# Side-chain choices in a minibinder against a Clostridium ATP cone domain protein

The target is an ATP cone domain protein from Clostridium, possibly a single domain of it. Its binding site combines a helical face with neighbouring strands and loops.

Target sequence: MKIIKKNGRVEKFEVNKIKGTVSKASDDVKQPLTEGDLISLCRAIESKLKSMNRELTSSYEVFGLIIIILKQEGFSKVADGYCKGAY

Starting binder, 92 residues: SSMPEILDNFSQIMNEIQLLGAKVYGEVSDELYNRFDTNMFAFSIAKLQLTMAFENGDEKGVEKYLKKALKIKAKLEPIMAEMEPIYAKMLQ

All structures and outcomes here were computed, so they describe predicted interface quality that no experiment has checked. Each variant was built on and compared with the working design, the best so far. Residues belong to the binder unless marked as the target's.

## Helix 2 beside target Lys48 and Met52

Thr51 to Glu made no appreciable difference in silico. Threonine had only grazed target Lys48 and Met52. The longer glutamate rested against that methionine, to no evident advantage.

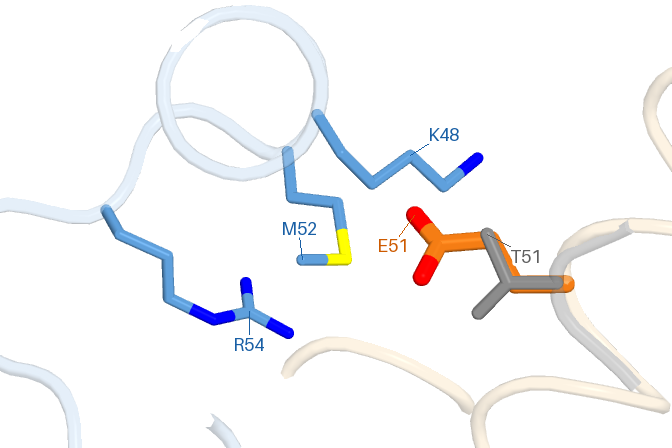
Thr51 to Glu, with the old side chain gray, the new one orange, and target Lys48, Met52 and Arg54 blue. Dashes in these pictures mark polar contacts in a single prediction; the discussion ignores those that don't recur across predictions.

Thr51 to Asp was also level by the score. Aspartate formed a salt bridge with target Lys48, but such pairs often barely repay the cost of shedding water. Thr51 stayed.

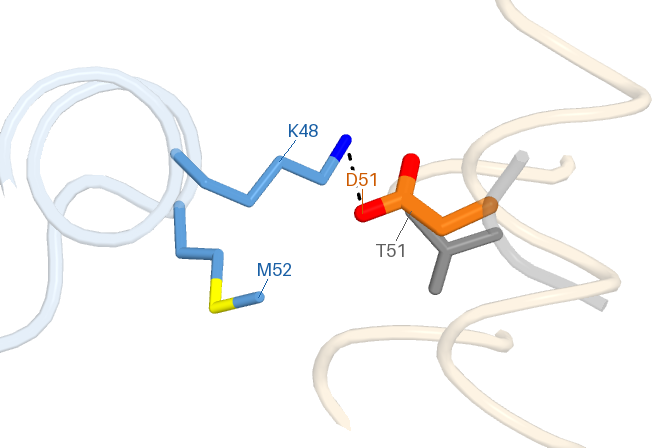
Thr51 to Asp beside target Lys48 and Met52.

## Around target Tyr60

Met14 to Tyr with Asp37 to Leu was predicted to destabilize the complex severely. Met14 had lain against target Glu61, while Asp37 had paired with target Lys6 and hydrogen-bonded to target Tyr60. Leucine can make neither polar interaction, although the variant could not be placed reliably enough to read its contacts.

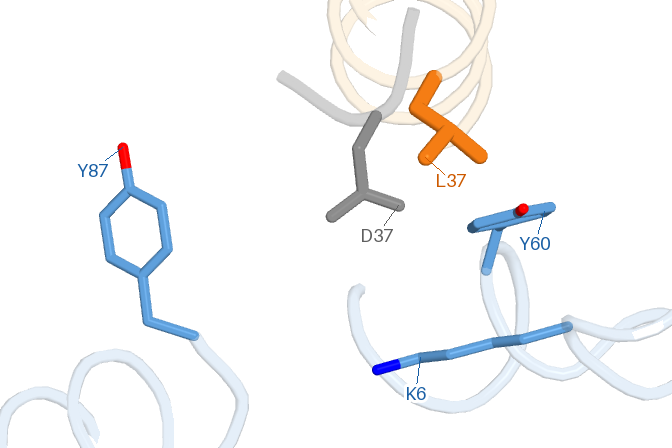
Asp37 to Leu near target Lys6, Tyr60 and Tyr87.

Asp37 to Phe with Met40 to Val underperformed badly in silico. Both original residues had touched target Tyr60, and the model found no dependable arrangement for their replacements. The lost carboxylate, the shorter reach of valine, or both could have been responsible.

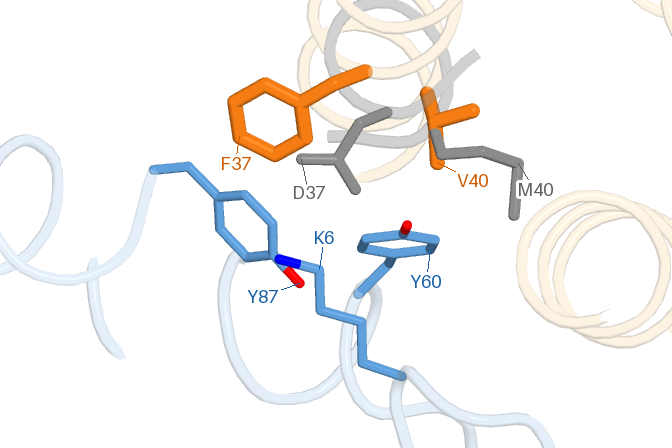
Asp37 to Phe and Met40 to Val near target Lys6, Tyr60 and Tyr87.

Met40 to Phe was inferior by the score. The ring still met target Tyr60, but Ser44 lost its hydrogen bond to that residue's backbone, and Met14 came away from target Glu61. Flexible methionine probably accommodated its neighbours better.

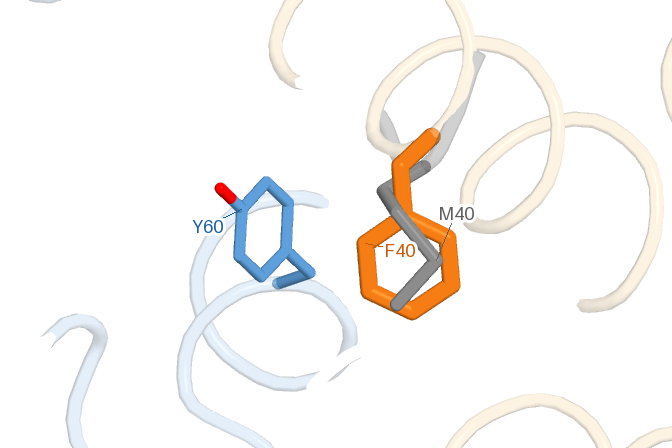
Met40 to Phe beside target Tyr60.

Combining Ser44 to Val with Met52 to Asn gave a large predicted destabilization. Valine kept contact with target Tyr60 but had no hydroxyl to bond to its backbone. Asparagine only brushed target Ile68, where methionine had supplied a hydrophobic partner. Either loss could have mattered.

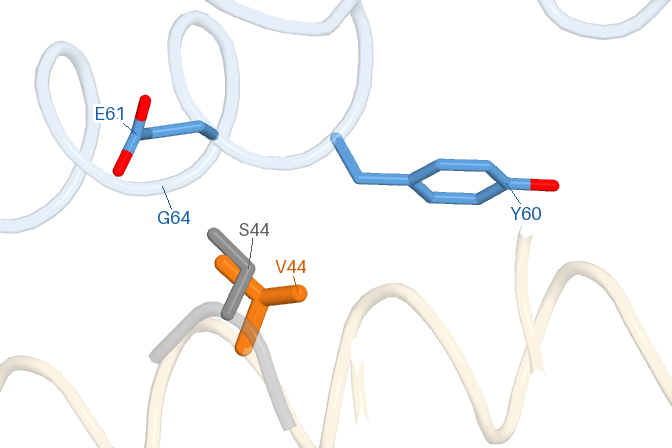
Ser44 to Val near target Tyr60, Glu61 and Gly64.

Met14 to Asn with Asp37 to Val was far inferior by the score. Its binding geometry was uncertain, but valine cannot reproduce aspartate's polar links to target Lys6 and Tyr60. Shortening residue 14, opposite target Glu61, may also have hurt.

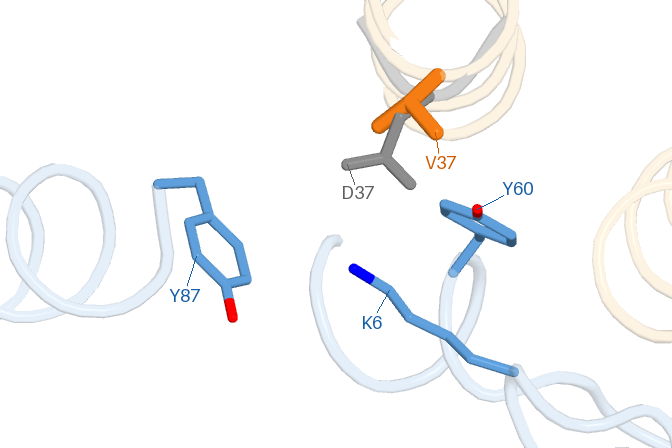
Asp37 to Val, laid onto the working design's pose, near target Lys6, Tyr60 and Tyr87.

## The target's Lys6 loop and its surroundings

Gln18 to Phe strongly underperformed in silico. Glutamine had hydrogen-bonded to the backbone of target Ile4 and Lys5 and to target Ser58 and Ser59. Phenylalanine pressed against the same region without any of those bonds, suggesting that bulk could not substitute for polar partners.

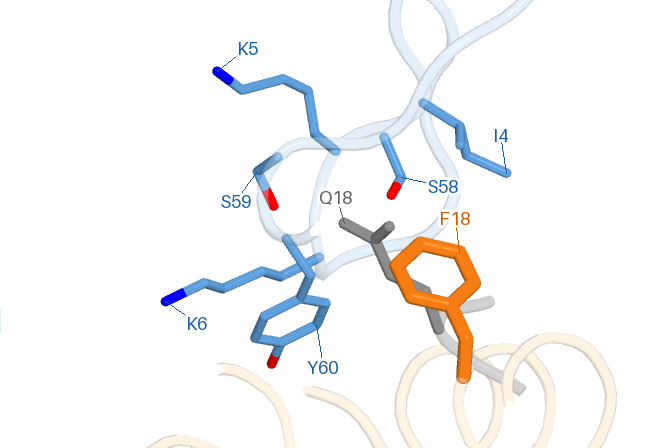
Gln18 to Phe among target Ile4, Lys5, Ser58 and Tyr60.

Leu7 to Gln with Ala22 to Asp was predicted to destabilize the complex greatly. Residue 7 gave up only a marginal contact with target Arg54. Residue 22 exchanged contact with target Asn7 for a backbone hydrogen bond to target Gly8. A charged group may have fitted poorly so near the loop, though its effect was not isolated.

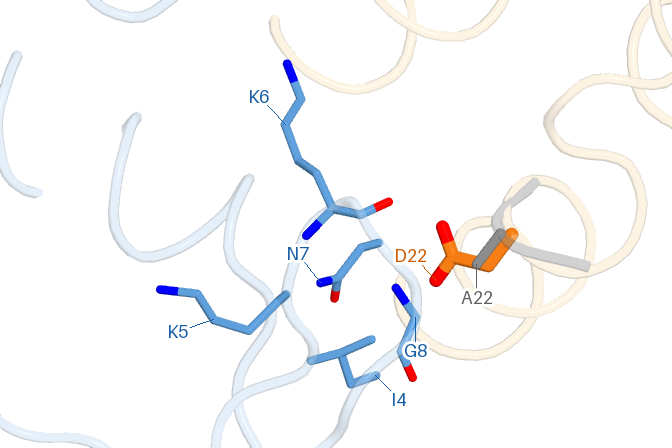
Ala22 to Asp beside target Lys6, Asn7 and Gly8.

Asp37 to Trp, on its own, was much inferior by the score. No trustworthy placement emerged. Like leucine, phenylalanine and valine before it, tryptophan removed the carboxylate facing target Lys6 and Tyr60, which suggested that this position needed a small polar or acidic group.

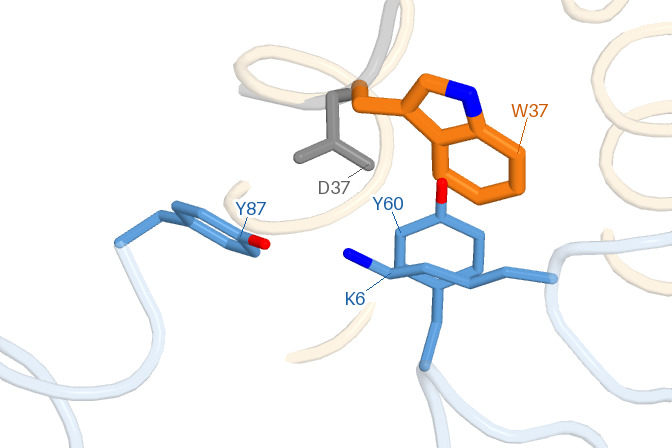
Asp37 to Trp, laid onto the working design's pose, near target Lys6, Tyr60 and Tyr87.

Ala22 to Ser with Lys47 to His roughly matched the working design in silico and was not kept. Serine touched target Asn7 as alanine had. Histidine gave up a salt bridge to target Glu61 but also removed a positive charge near target Arg54, so the effects may have cancelled.

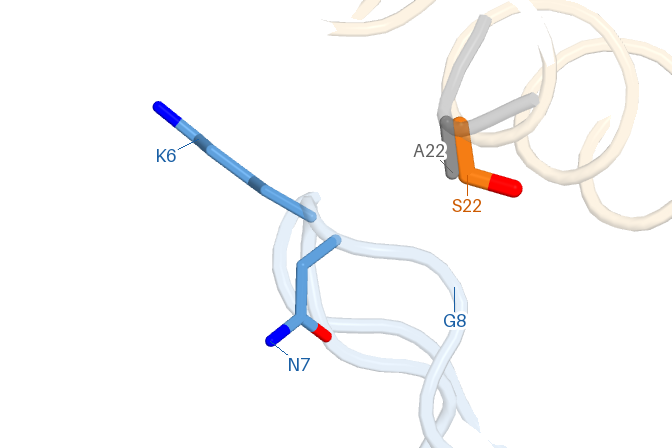
Ala22 to Ser beside target Lys6, Asn7 and Gly8.

Ala22 to Gly was predicted to stabilize the complex greatly and entered the working design. Glycine hardly touched the loop, and Tyr25 now leaned on target Asn7. Phe41 shifted from target Lys6 and Tyr60 to target Ile67 and Cys83. Glycine usually costs a helix some stability, but removing the methyl group may have let the surfaces settle together better.

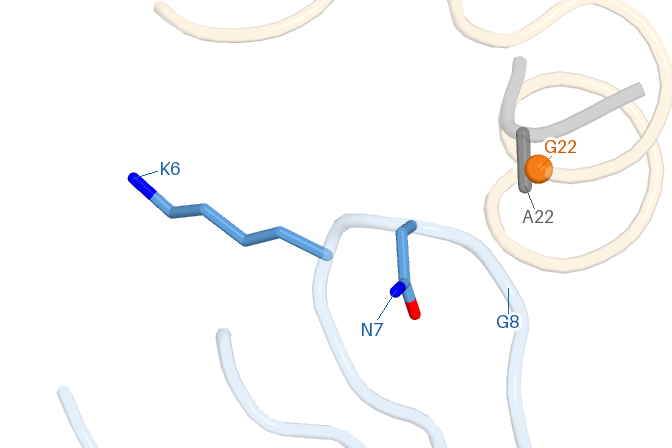
Ala22 to Gly beside target Lys6, Asn7 and Gly8.

## Helix 1 against the target's strands

Asn15 to Ser with Tyr25 to Ile underperformed the Gly22 design by a wide margin in silico. Serine scarcely reached target Ile4, which asparagine had rested on. Isoleucine retained contact with target Asn7 but lacked tyrosine's ring and hydroxyl. The two effects could not be separated.

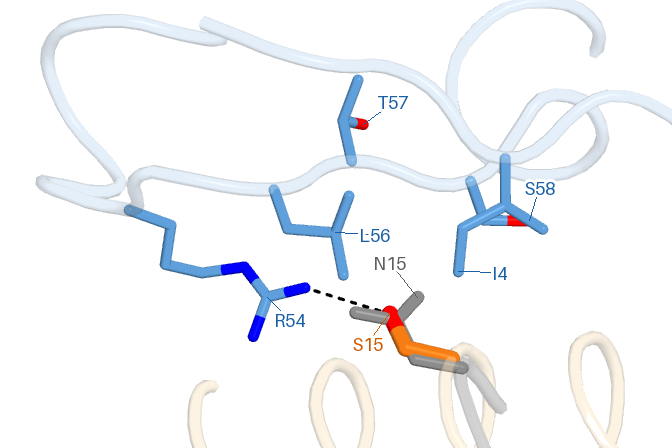
Asn15 to Ser near target Ile4, Leu56 and Ser58.

Gln18 to Tyr with Gln49 to Tyr was far inferior by the score. Tyr49 made fuller contact with target Ile68, and Tyr18 bonded to the backbone of target Lys5 and Lys6. However, the bonds to target Ile4, Ser58 and Ser59 disappeared. As with phenylalanine, a large ring may have suited this polar site poorly.

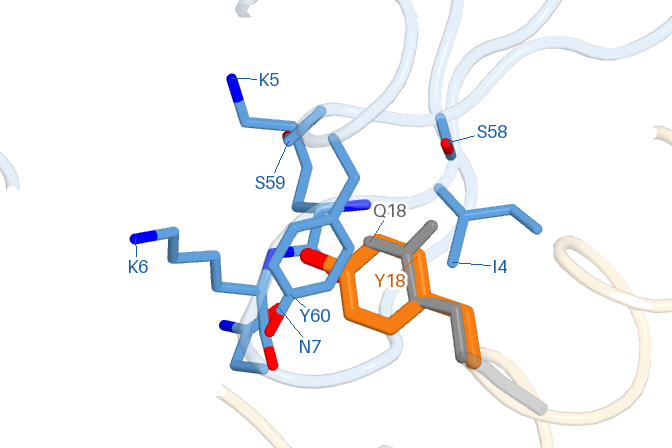
Gln18 to Tyr among target Lys5, Lys6, Ser58 and Tyr60.

Gln18 to His with Phe41 to Lys outperformed the working design in silico, and both mutations were carried forward. The compact, polar histidine ring preserved hydrogen bonds to target Ser58 and the target Lys5 backbone. Lysine kept phenylalanine's contact with target Phe63 and lay against target Tyr60 instead of target Ile67, Cys83 and Tyr87. Phe36 also reached target Tyr60. Neither mutation was tested alone, so the credit belonged to the pair.

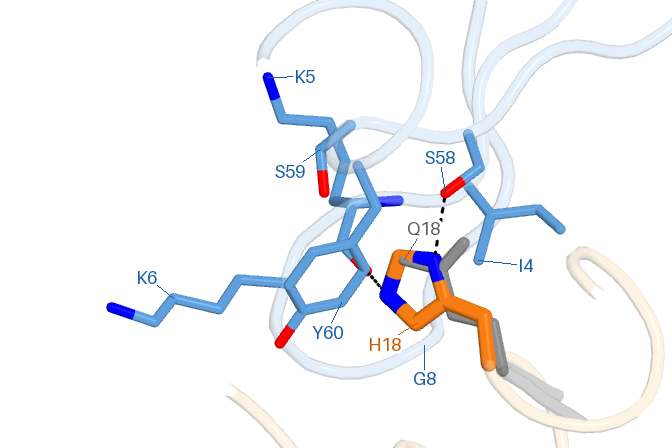
Gln18 to His among target Ile4, Lys5, Ser58 and Tyr60.

## Polar contacts at target Lys48, Arg54 and Ser58

Glu55 to Asp left predicted stability essentially unchanged. The shorter acid still formed the salt bridge with target Lys48, and the working design kept glutamate.

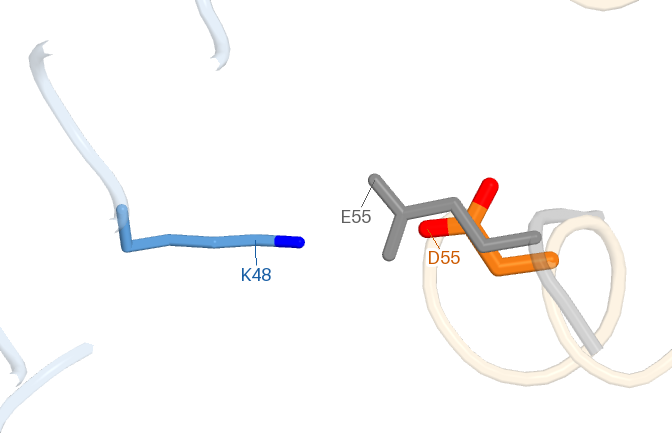
Glu55 to Asp beside target Lys48.

Gln12 to Asp with Glu55 to Asp was about equal by the score, and neither was adopted. Residue 12, previously without a steady partner, formed a salt bridge with target Arg54, as did Asp8. Residue 55 lost its link to target Lys48, so the rearranged charge pairs may have offset each other.

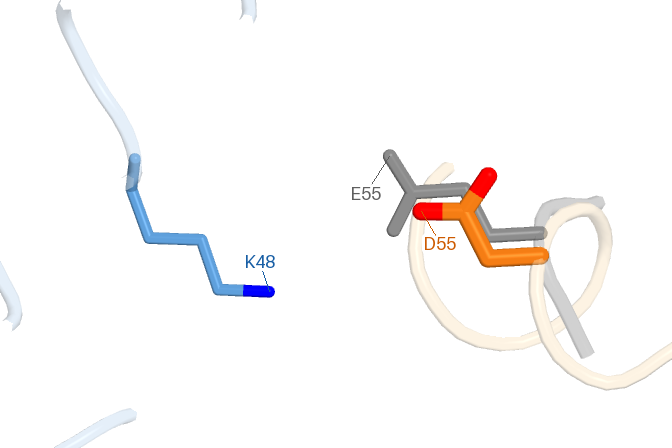
Glu55 to Asp in the double variant, beside target Lys48.

His18 to Asp was predicted to destabilize the complex. Aspartate still touched target Ile4 and Tyr60 and bonded to target Ser58, but the bond to the target Lys5 backbone was gone. Glutamine and histidine can donate a hydrogen bond whereas charged aspartate cannot, which may explain the loss.

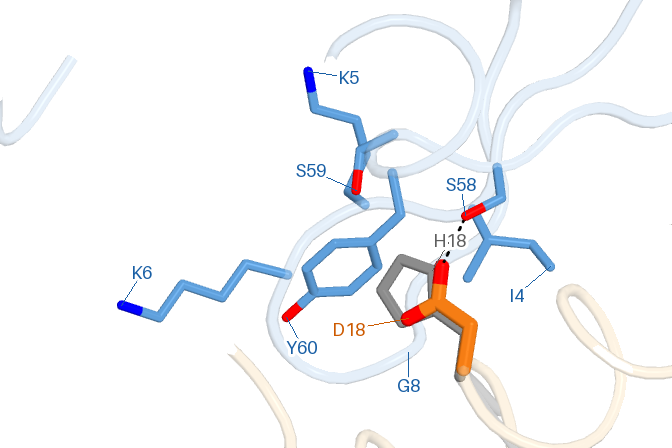
His18 to Asp among target Ile4, Lys5, Ser58 and Tyr60.

## The interface as a whole

The best design carried Ala22 to Gly, Gln18 to His and Phe41 to Lys. It far outperformed the start in silico, and its interface was modelled with confidence.

Final sequence: SSMPEILDNFSQIMNEIHLLGGKVYGEVSDELYNRFDTNMKAFSIAKLQLTMAFENGDEKGVEKYLKKALKIKAKLEPIMAEMEPIYAKMLQ

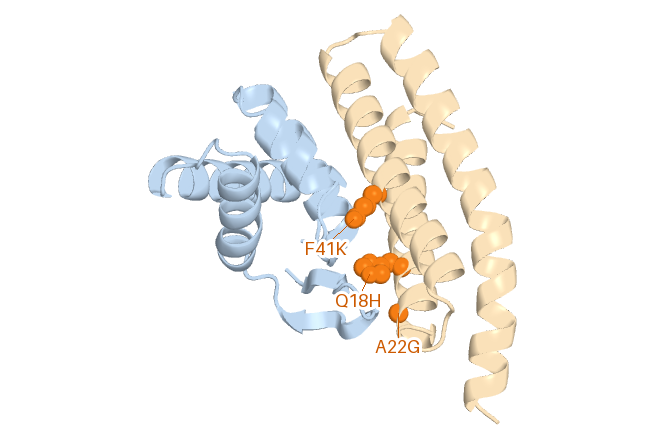
The final complex, with the target pale blue, the binder pale orange, and side chains that differ from the start as orange spheres.

On helix 1, the predictions favored glycine at position 22, beside the target loop, and a moderately sized hydrogen-bonding residue at 18, histidine or glutamine, linking target Lys5 and Ser58. Large aromatics and aspartate at 18 were disfavored, as was replacing Asn15 and Tyr25 together.

On helix 2, they favored surrounding target Tyr60 with acidic Asp37, flexible Met40, the small hydroxyl of Ser44 and, in company with His18, Lys41. Hydrophobic Leu48 and Met52 covered target Ile68, although neither was tested alone. Hydrophobic residues at 37 and phenylalanine at 40 were choices to avoid, and variants that added salt bridges to target Lys48 or Arg54 brought no predicted gain.